The target is a stress-response A/B barrel domain-containing protein from flowering plants (Mesangiospermae). The site is a mostly helical surface, where small and hydrophobic side chains lie among glutamates and lysines.

Target sequence: MAEAKGAVVKHVLLAKFKDGVSPETIEELIKGYANLVNLIEPMKAFHWGEDVSIENLHQGYTHIFESTFETKEAVAEYIAHPAHVEFATIFLGSLDKALVIDYKPTSVSL

Starting design, a 79-residue minibinder: SEKEEQERILVEMFMARFEQVKRIMENGLDDPEDRKIAKAYLKAMRTTIKVMERKGLDKKVIEELKKMLKELKEEFEAQ

Co-folded model of the target and the binder:
Amino acid sequence: MAEAKGAVVKHVLLAKFKDGVSPETIEELIKGYANLVNLIEPMKAFHWGEDVSIENLHQGYTHIFESTFETKEAVAEYIAHPAHVEFATIFLGSLDKALVIDYKPTSVSL
Amino acid sequence: SEKEEQERILVEMFMARFEQVKRIMENGLDDPEDRKIAKAYLKAMRTTIKVMERKGLDKKVIEELKKMLKELKEEFEAQ
């Protein structure tokens, strides 16, 4: 078992960028998203990836963004943070669609 | 236009938080966690208005959102 840590909440965003958003713009947006870790104390970690699935079940989503928080209250503080509001306005404006799920990782013992 | 799109996104963000606060209040504010979450959402709505003001967006829209936030905060504080 890994070292004991408090419960975490994963904030997951699936995204498809609008046609015409350049790869350079996407790179800048991702850097801006990652930088929120430095600006917003409750945001503890950030990871992202492009879809590499082979079953063609992605429903058009191309990118996944995962942020880590200690509690639901921390997510609420993040949502209210001015840096998040400013970034989200720009980021969401670049998306054709998005799906957001927040979850608490849960293990299954069999 | 770009300003119209930014306004649409910001209004949508505001309205999402408005509905979340209403839902929390409908379930009751006995849970301290729910109360903290609702307070954070109210703060997010105020931040959204400040961002709209900084961007010079439509003043009539901004005043309408301010009225909605004021009324929602009064409802929240009455509980």

The binder's first helix lays Ile9, Leu10 and Met13 against a patch formed by target Val85, Ala88, Thr89 and Leu92. Its second helix runs across target Ala76, Ile79, Ala80, Pro82 and Val85, while salt bridges reach target Lys18, Lys72 and Glu86. All structures and binding effects described here are inferred by computation, not measured.

The first trial is L10Y, in helix 1, where the leucine rests against target Thr89. The change is predicted to strongly disfavor complex formation. The binder can no longer be placed reliably, so there are no new contacts to read; perhaps the tyrosine ring is too large for the space.

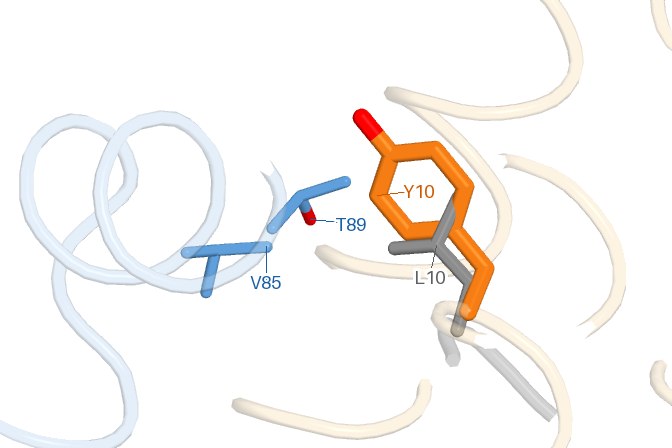
L10Y near target Val85 and Thr89, with the old side chain gray, the new one orange and target residues blue. Each close-up shows one of several predicted models, with close polar atoms joined by dashes; the description keeps to bonds found in a majority of the models.

V51A/K55I alters two residues of helix 2: the valine lies against target Val85 and Glu86, and the lysine grazes Glu86 and Thr89. Following these changes, the modelled complex is less stable. Ala51 only brushes Val85, and Ile55 makes no lasting contact. Lost packing or the loss of a positive charge near Glu86 could be responsible.

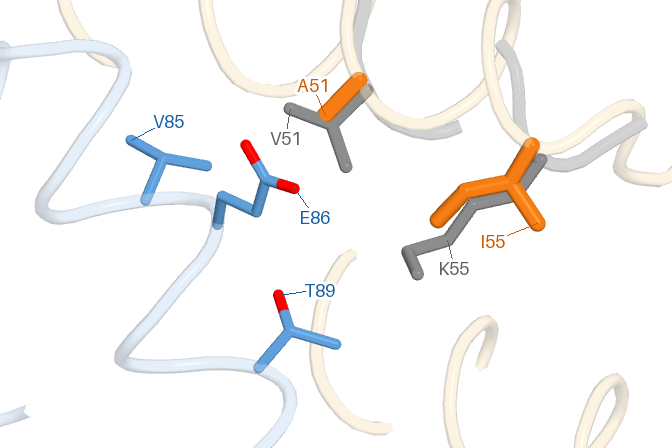
V51A/K55I with target Val85, Glu86 and Thr89.

R54F replaces a helix 2 arginine that forms a salt bridge with target Glu86. The thing to know about this change is that it weakens the predicted interaction. Phe54 finds no steady partner on the target, probably leaving a hydrophobic ring in polar surroundings.

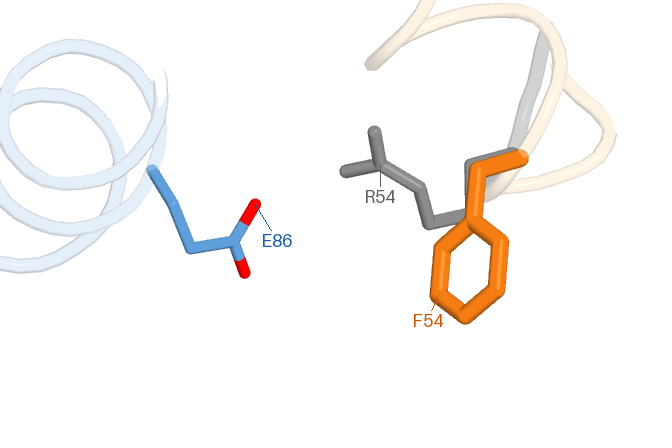
R54F beside target Glu86.

R54E reverses the charge of that same bridging arginine. It is expected to leave complex formation about unaffected, even though Glu54 now sits near the like charge of target Glu86. The bridge therefore seems dispensable, and the trouble with phenylalanine was more likely its nonpolar bulk. The starting design remains the best design so far.

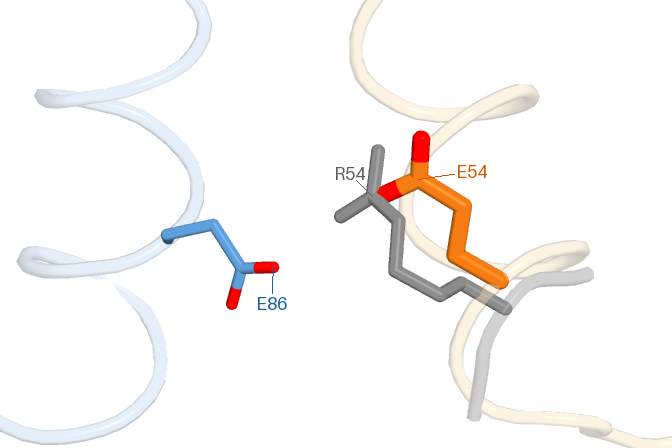
R54E beside target Glu86.

Q6H changes a helix 1 glutamine that only skims target Thr89. With histidine there, the computed complex is more stable. His6 settles against Thr89, presumably because a flat ring offers a better packing surface than a flexible glutamine. Q6H is carried forward.

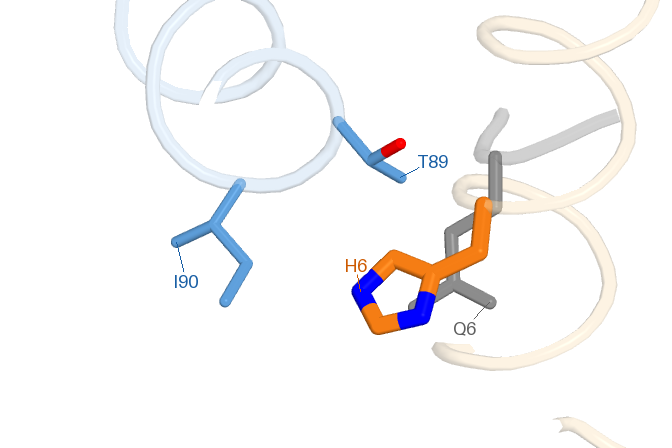
Q6H with target Thr89 and Ile90.

In M13Y/K43L, the methionine spans target Val85, Ala88 and Leu92, and the helix 2 lysine leans on Ala80. The pair greatly weakens the predicted interaction. Leu43 still meets Ala80, but Tyr13 keeps only Val85. Binder His6, Ile9 and Val51 also lose their packing against target Thr89, Leu92 and Val85, respectively. A rigid ring may be levering the surfaces apart, though the two changes are not tested separately.

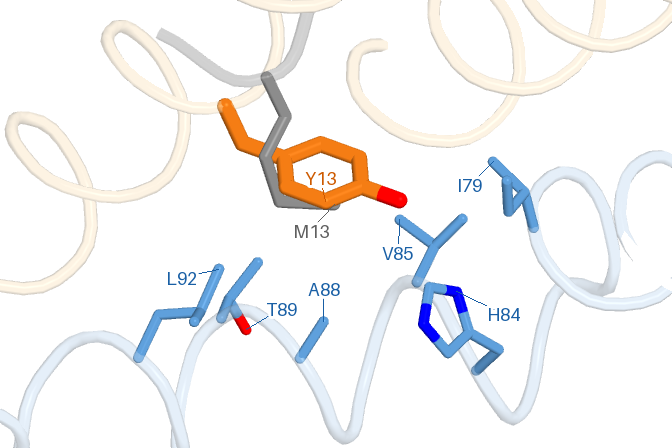
M13Y among target Ile79, His84, Val85, Ala88, Thr89 and Leu92.

M13I changes only that methionine, with its reach across target Val85, Ala88 and Leu92. In the prediction, it heavily disfavors complex formation. Ile13 retains just Leu92, which binder Ile9 no longer packs against. Hydrophobicity alone appears insufficient: a shorter, branched side chain probably cannot follow the surface as methionine does.

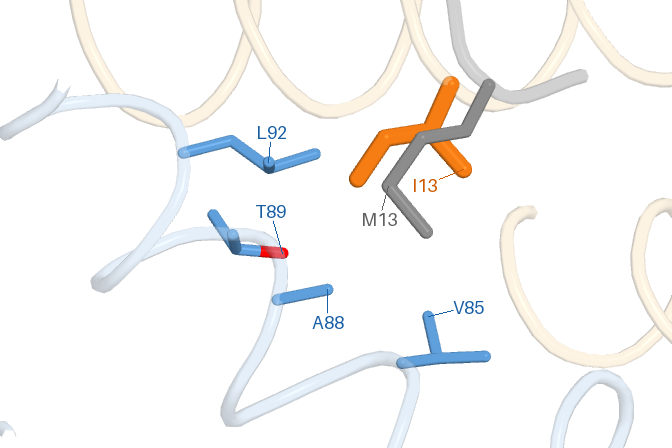
M13I with target Val85, Ala88, Thr89 and Leu92.

I9S/E33R involves both helices. The isoleucine covers target Thr89 and Leu92, while the glutamate lies against Lys72 and pairs with its charge, close to Glu73. After the changes, the modelled complex is far less stable, and no dependable binding arrangement emerges. Removing hydrophobic cover and putting an arginine near target Lys72 are both plausible causes.

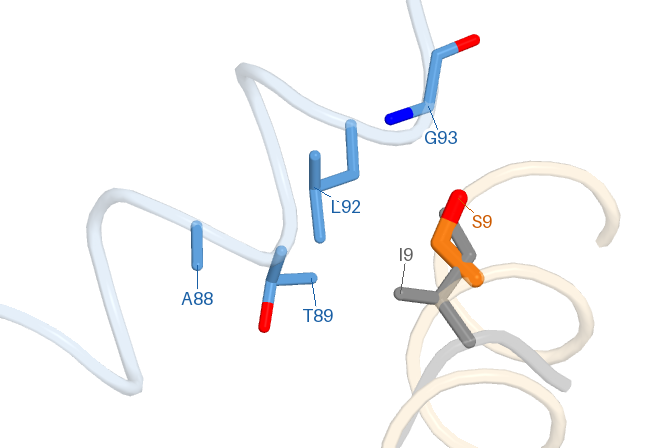
I9S with target Ala88, Thr89, Leu92 and Gly93.

E33Q/A40G neutralizes the glutamate paired with target Lys72 and removes a helix 2 methyl group that touches Ala76. Together they leave the predicted interaction much as it was, and are not kept. Gln33 rests against target Glu73 and hydrogen-bonds to it, while Gly40 makes only glancing contact with Ala76 and Ala80. The new polar contact may offset what is lost.

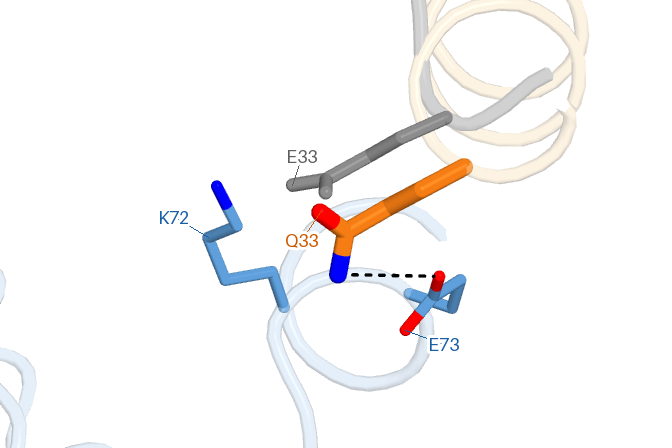
E33Q with target Lys72 and Glu73.

M13T returns to the methionine lying over target Val85, Ala88 and Leu92. Threonine is predicted to disfavor complex formation. Thr13 has no sustained contact with the target, probably because it is too short, and a new salt bridge between binder Lys36 and target Glu73 apparently does not make up the difference.

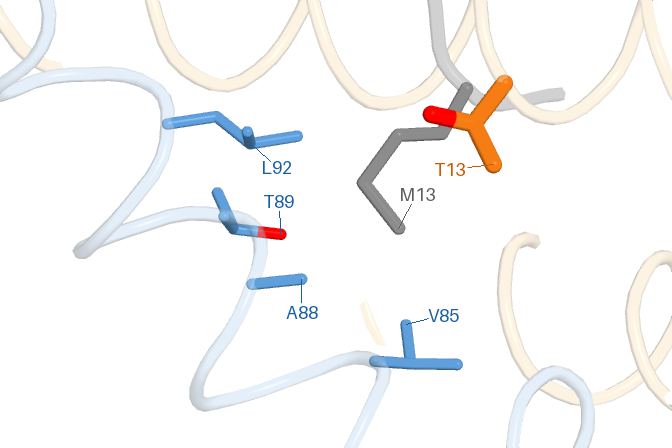
M13T with target Val85, Ala88, Thr89 and Leu92.

R17L/A40L puts leucines in place of a helix 1 arginine touching target Ile79 and the alanine on Ala76. Following this pair, the computed complex is more stable. Leu17 hardly reaches Ile79, but Leu40 covers both Ala76 and Glu77. Binder Ile37 and Tyr41 gain packing against target Lys72 and Ala76, respectively, while binder Lys43 leaves Ala80. Fuller packing along helix 2 is a reasonable explanation, though either change could contribute. Both join Q6H in the best design so far.

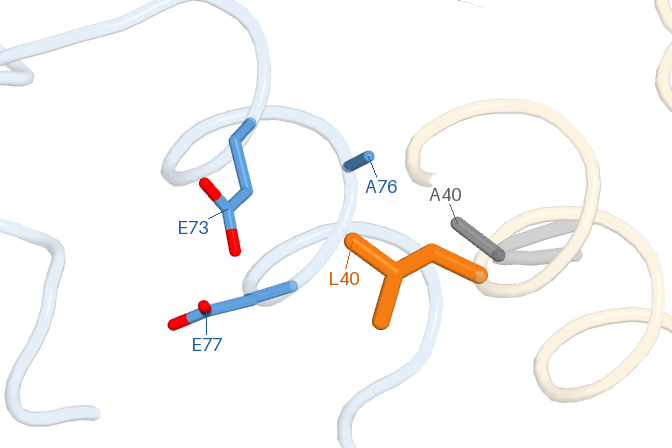
A40L with target Glu73, Ala76 and Glu77.

K55R exchanges a lysine that by now forms a salt bridge with target Glu86. The swap essentially leaves the predicted interaction alone. Arg55 makes the same bridge, suggesting that either positive group serves, and the lysine stays.

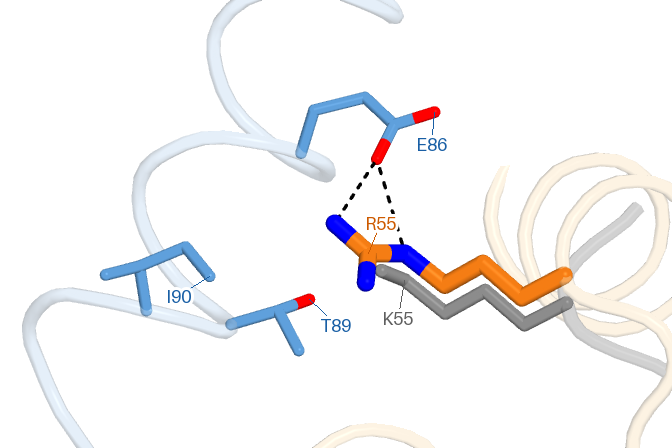
K55R with target Glu86, Thr89 and Ile90.

E33D/L40S shortens the glutamate, now only just touching target Lys72, and the leucine over Ala76 and Glu77. The combination is expected to disfavor complex formation. Asp33 holds no steady contact, and Ser40 keeps only Ala76, although binder Lys43 regains target Ala80. Losing the leucine's broad nonpolar surface is a likely cost, but the aspartate may share the blame.

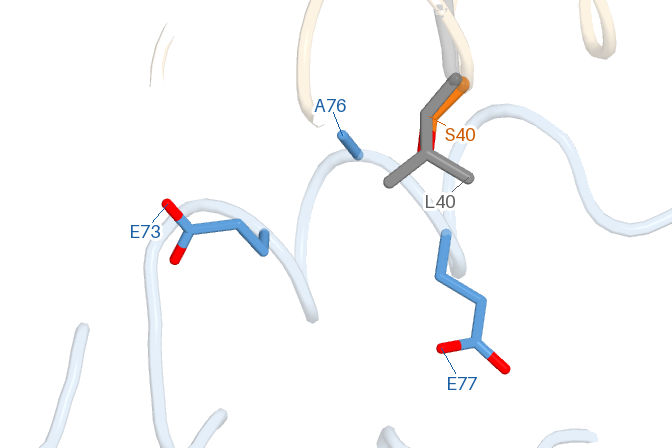
L40S with target Glu73, Ala76 and Glu77.

E5W/L40Y places aromatic rings at the helix 1 glutamate bridging to target Lys18 and at the leucine on Ala76 and Glu77. With both in place, the modelled complex is less stable. Trp5 trades the bridge for contact with target Gly93. Tyr40 lies across Ala76, Glu77 and Ala80 and hydrogen-bonds to Glu77, and binder Lys43 returns to Ala80, but binder Met13 loses target Leu92. The losses along helix 1 may outweigh the added contacts.

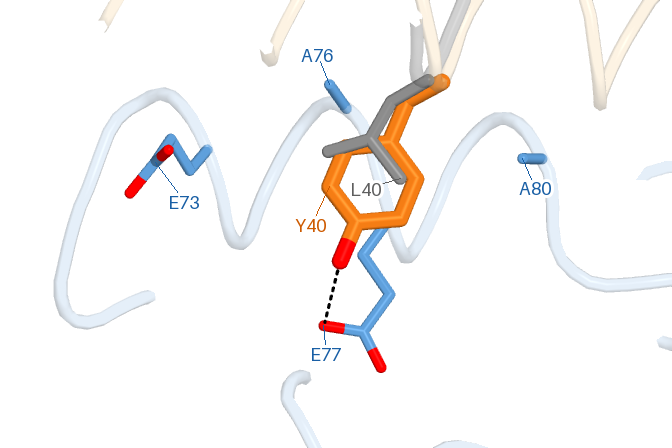
L40Y with target Glu73, Ala76, Glu77 and Ala80.

Y41S/V51H changes the helix 2 tyrosine against target Ala76 and the valine against Val85 and Glu86. Its predicted effect is to weaken the interaction. Ser41 falls out of steady contact; His51 keeps the valine's partners, but binder Arg54 loses its bridge to Glu86. Since that bridge seemed dispensable earlier, lost packing at position 41 or a polar ring beside Val85 may matter more.

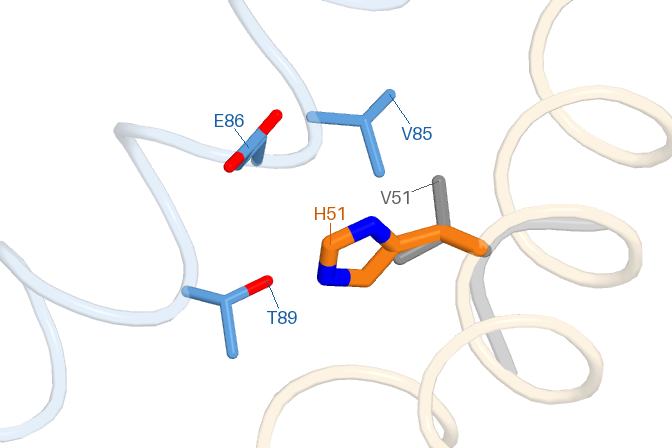
V51H with target Val85, Glu86 and Thr89.

V51M lengthens the same side chain on target Val85 and Glu86. Complex formation is computed to be roughly unaffected. Met51 keeps both partners, although binder Thr47 loses its hydrogen bond to the backbone of target Ala80. The position seems to accommodate a longer, flexible hydrophobic residue without benefit, and valine is retained.

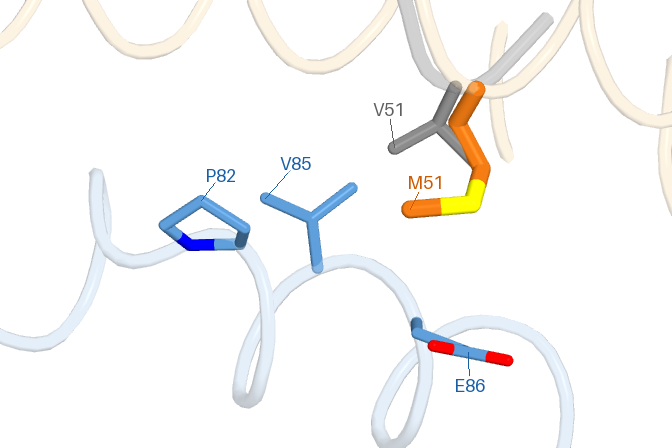
V51M with target Pro82, Val85 and Glu86.

E7L/Y41L replaces a helix 1 glutamate that has no regular target contact, along with the tyrosine on target Ala76. After these changes, the predicted complex is more stable. Leu7 still has no target partner and Leu41 merely grazes Ala76, so their own contacts do not explain the gain. Binder Ile37 and Leu40 now pack against target Glu73, hinting that helix 2 seats differently, though binder Glu33 also approaches that like charge. Both changes are carried forward.

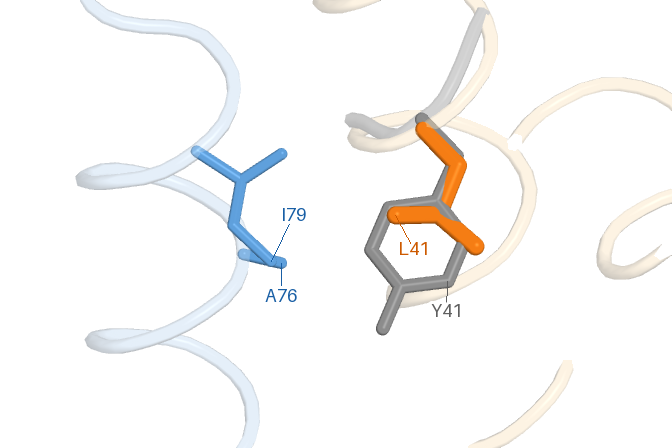
Y41L with target Ala76 and Ile79.

In T47N/K55R, the helix 2 threonine hydrogen-bonds to the backbone of target Ala80 and nestles among Ala80, Pro82 and Val85, while the lysine pairs with Glu86. The modelled interaction is about as strong as before, and neither change is kept. Asn47 preserves the hydrogen bond without the packing, and Arg55 preserves the bridge. Elsewhere, binder Ile9 gains target Gly93, binder Ile37 leaves Glu73, and binder Glu33 loses both its bridge to Lys72 and its proximity to Glu73. These shifts may roughly cancel.

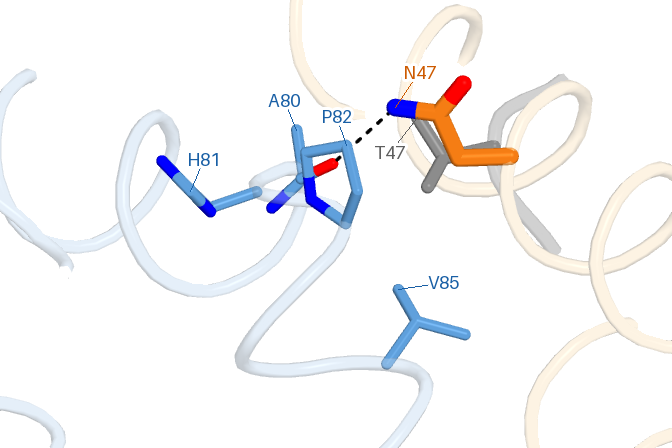
T47N with target Ala80, His81, Pro82 and Val85.

I9T/I37H replaces two isoleucines, the first on target Leu92 and the second on Lys72 and Glu73. The pair is predicted to strongly disfavor complex formation. Thr9 contacts Thr89 instead of Leu92, His37 has no stable contact, and binder Glu5 loses its bridge to target Lys18. Each helix gives up hydrophobic packing, which probably accounts for the large effect.

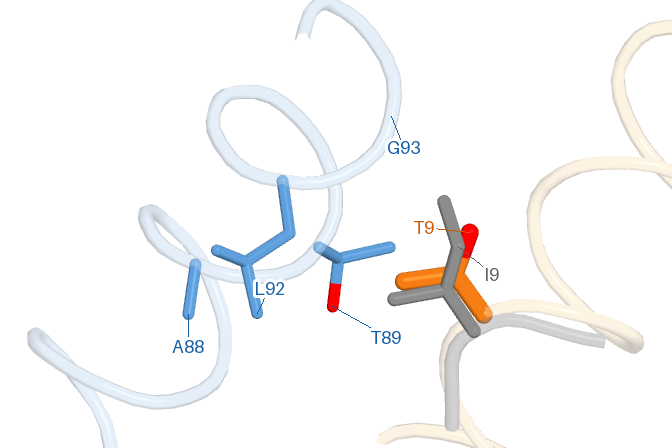
I9T with target Ala88, Thr89, Leu92 and Gly93.

The best design overall carries Q6H/E7L/R17L/A40L/Y41L. It is predicted to bind far better than the starting design, and its interface is modelled with confidence.

Final sequence: SEKEEHLRILVEMFMALFEQVKRIMENGLDDPEDRKIAKLLLKAMRTTIKVMERKGLDKKVIEELKKMLKELKEEFEAQ

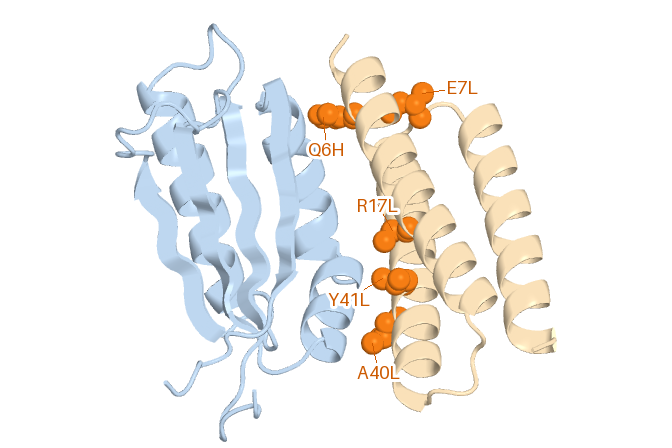
The whole final complex, with the target pale blue, the binder pale orange and side chains that differ from the start as orange spheres.

The predictions favor a binder that fits closely over target Val85, Ala88, Thr89 and Leu92. On helix 1, that means flexible methionine at position 13 rather than isoleucine or threonine, leucine rather than tyrosine at 10, and histidine at 6 against Thr89. Isoleucine at 9 also looks important, although its polar replacements come only alongside other changes.

On helix 2, the favored designs have aliphatic side chains at 37 and 40, covering the target from Lys72 to Glu77, and valine or methionine at 51. Leucines at 7, 17, 40 and 41 arrive in favorable pairs, so none earns individual credit. Position 47 appears to accept threonine or asparagine, each hydrogen-bonding to the backbone of target Ala80.

The charged positions seem more forgiving: near target Glu86, binder position 55 takes lysine or arginine, and 54 takes either charge but fares worse with phenylalanine. Binder Glu5 and Glu33 keep their bridges to target Lys18 and Lys72, though their worth is never isolated. Above all, the predictions argue against shrinking the hydrophobic contact residues, making them polar, or replacing them with bulky aromatic rings.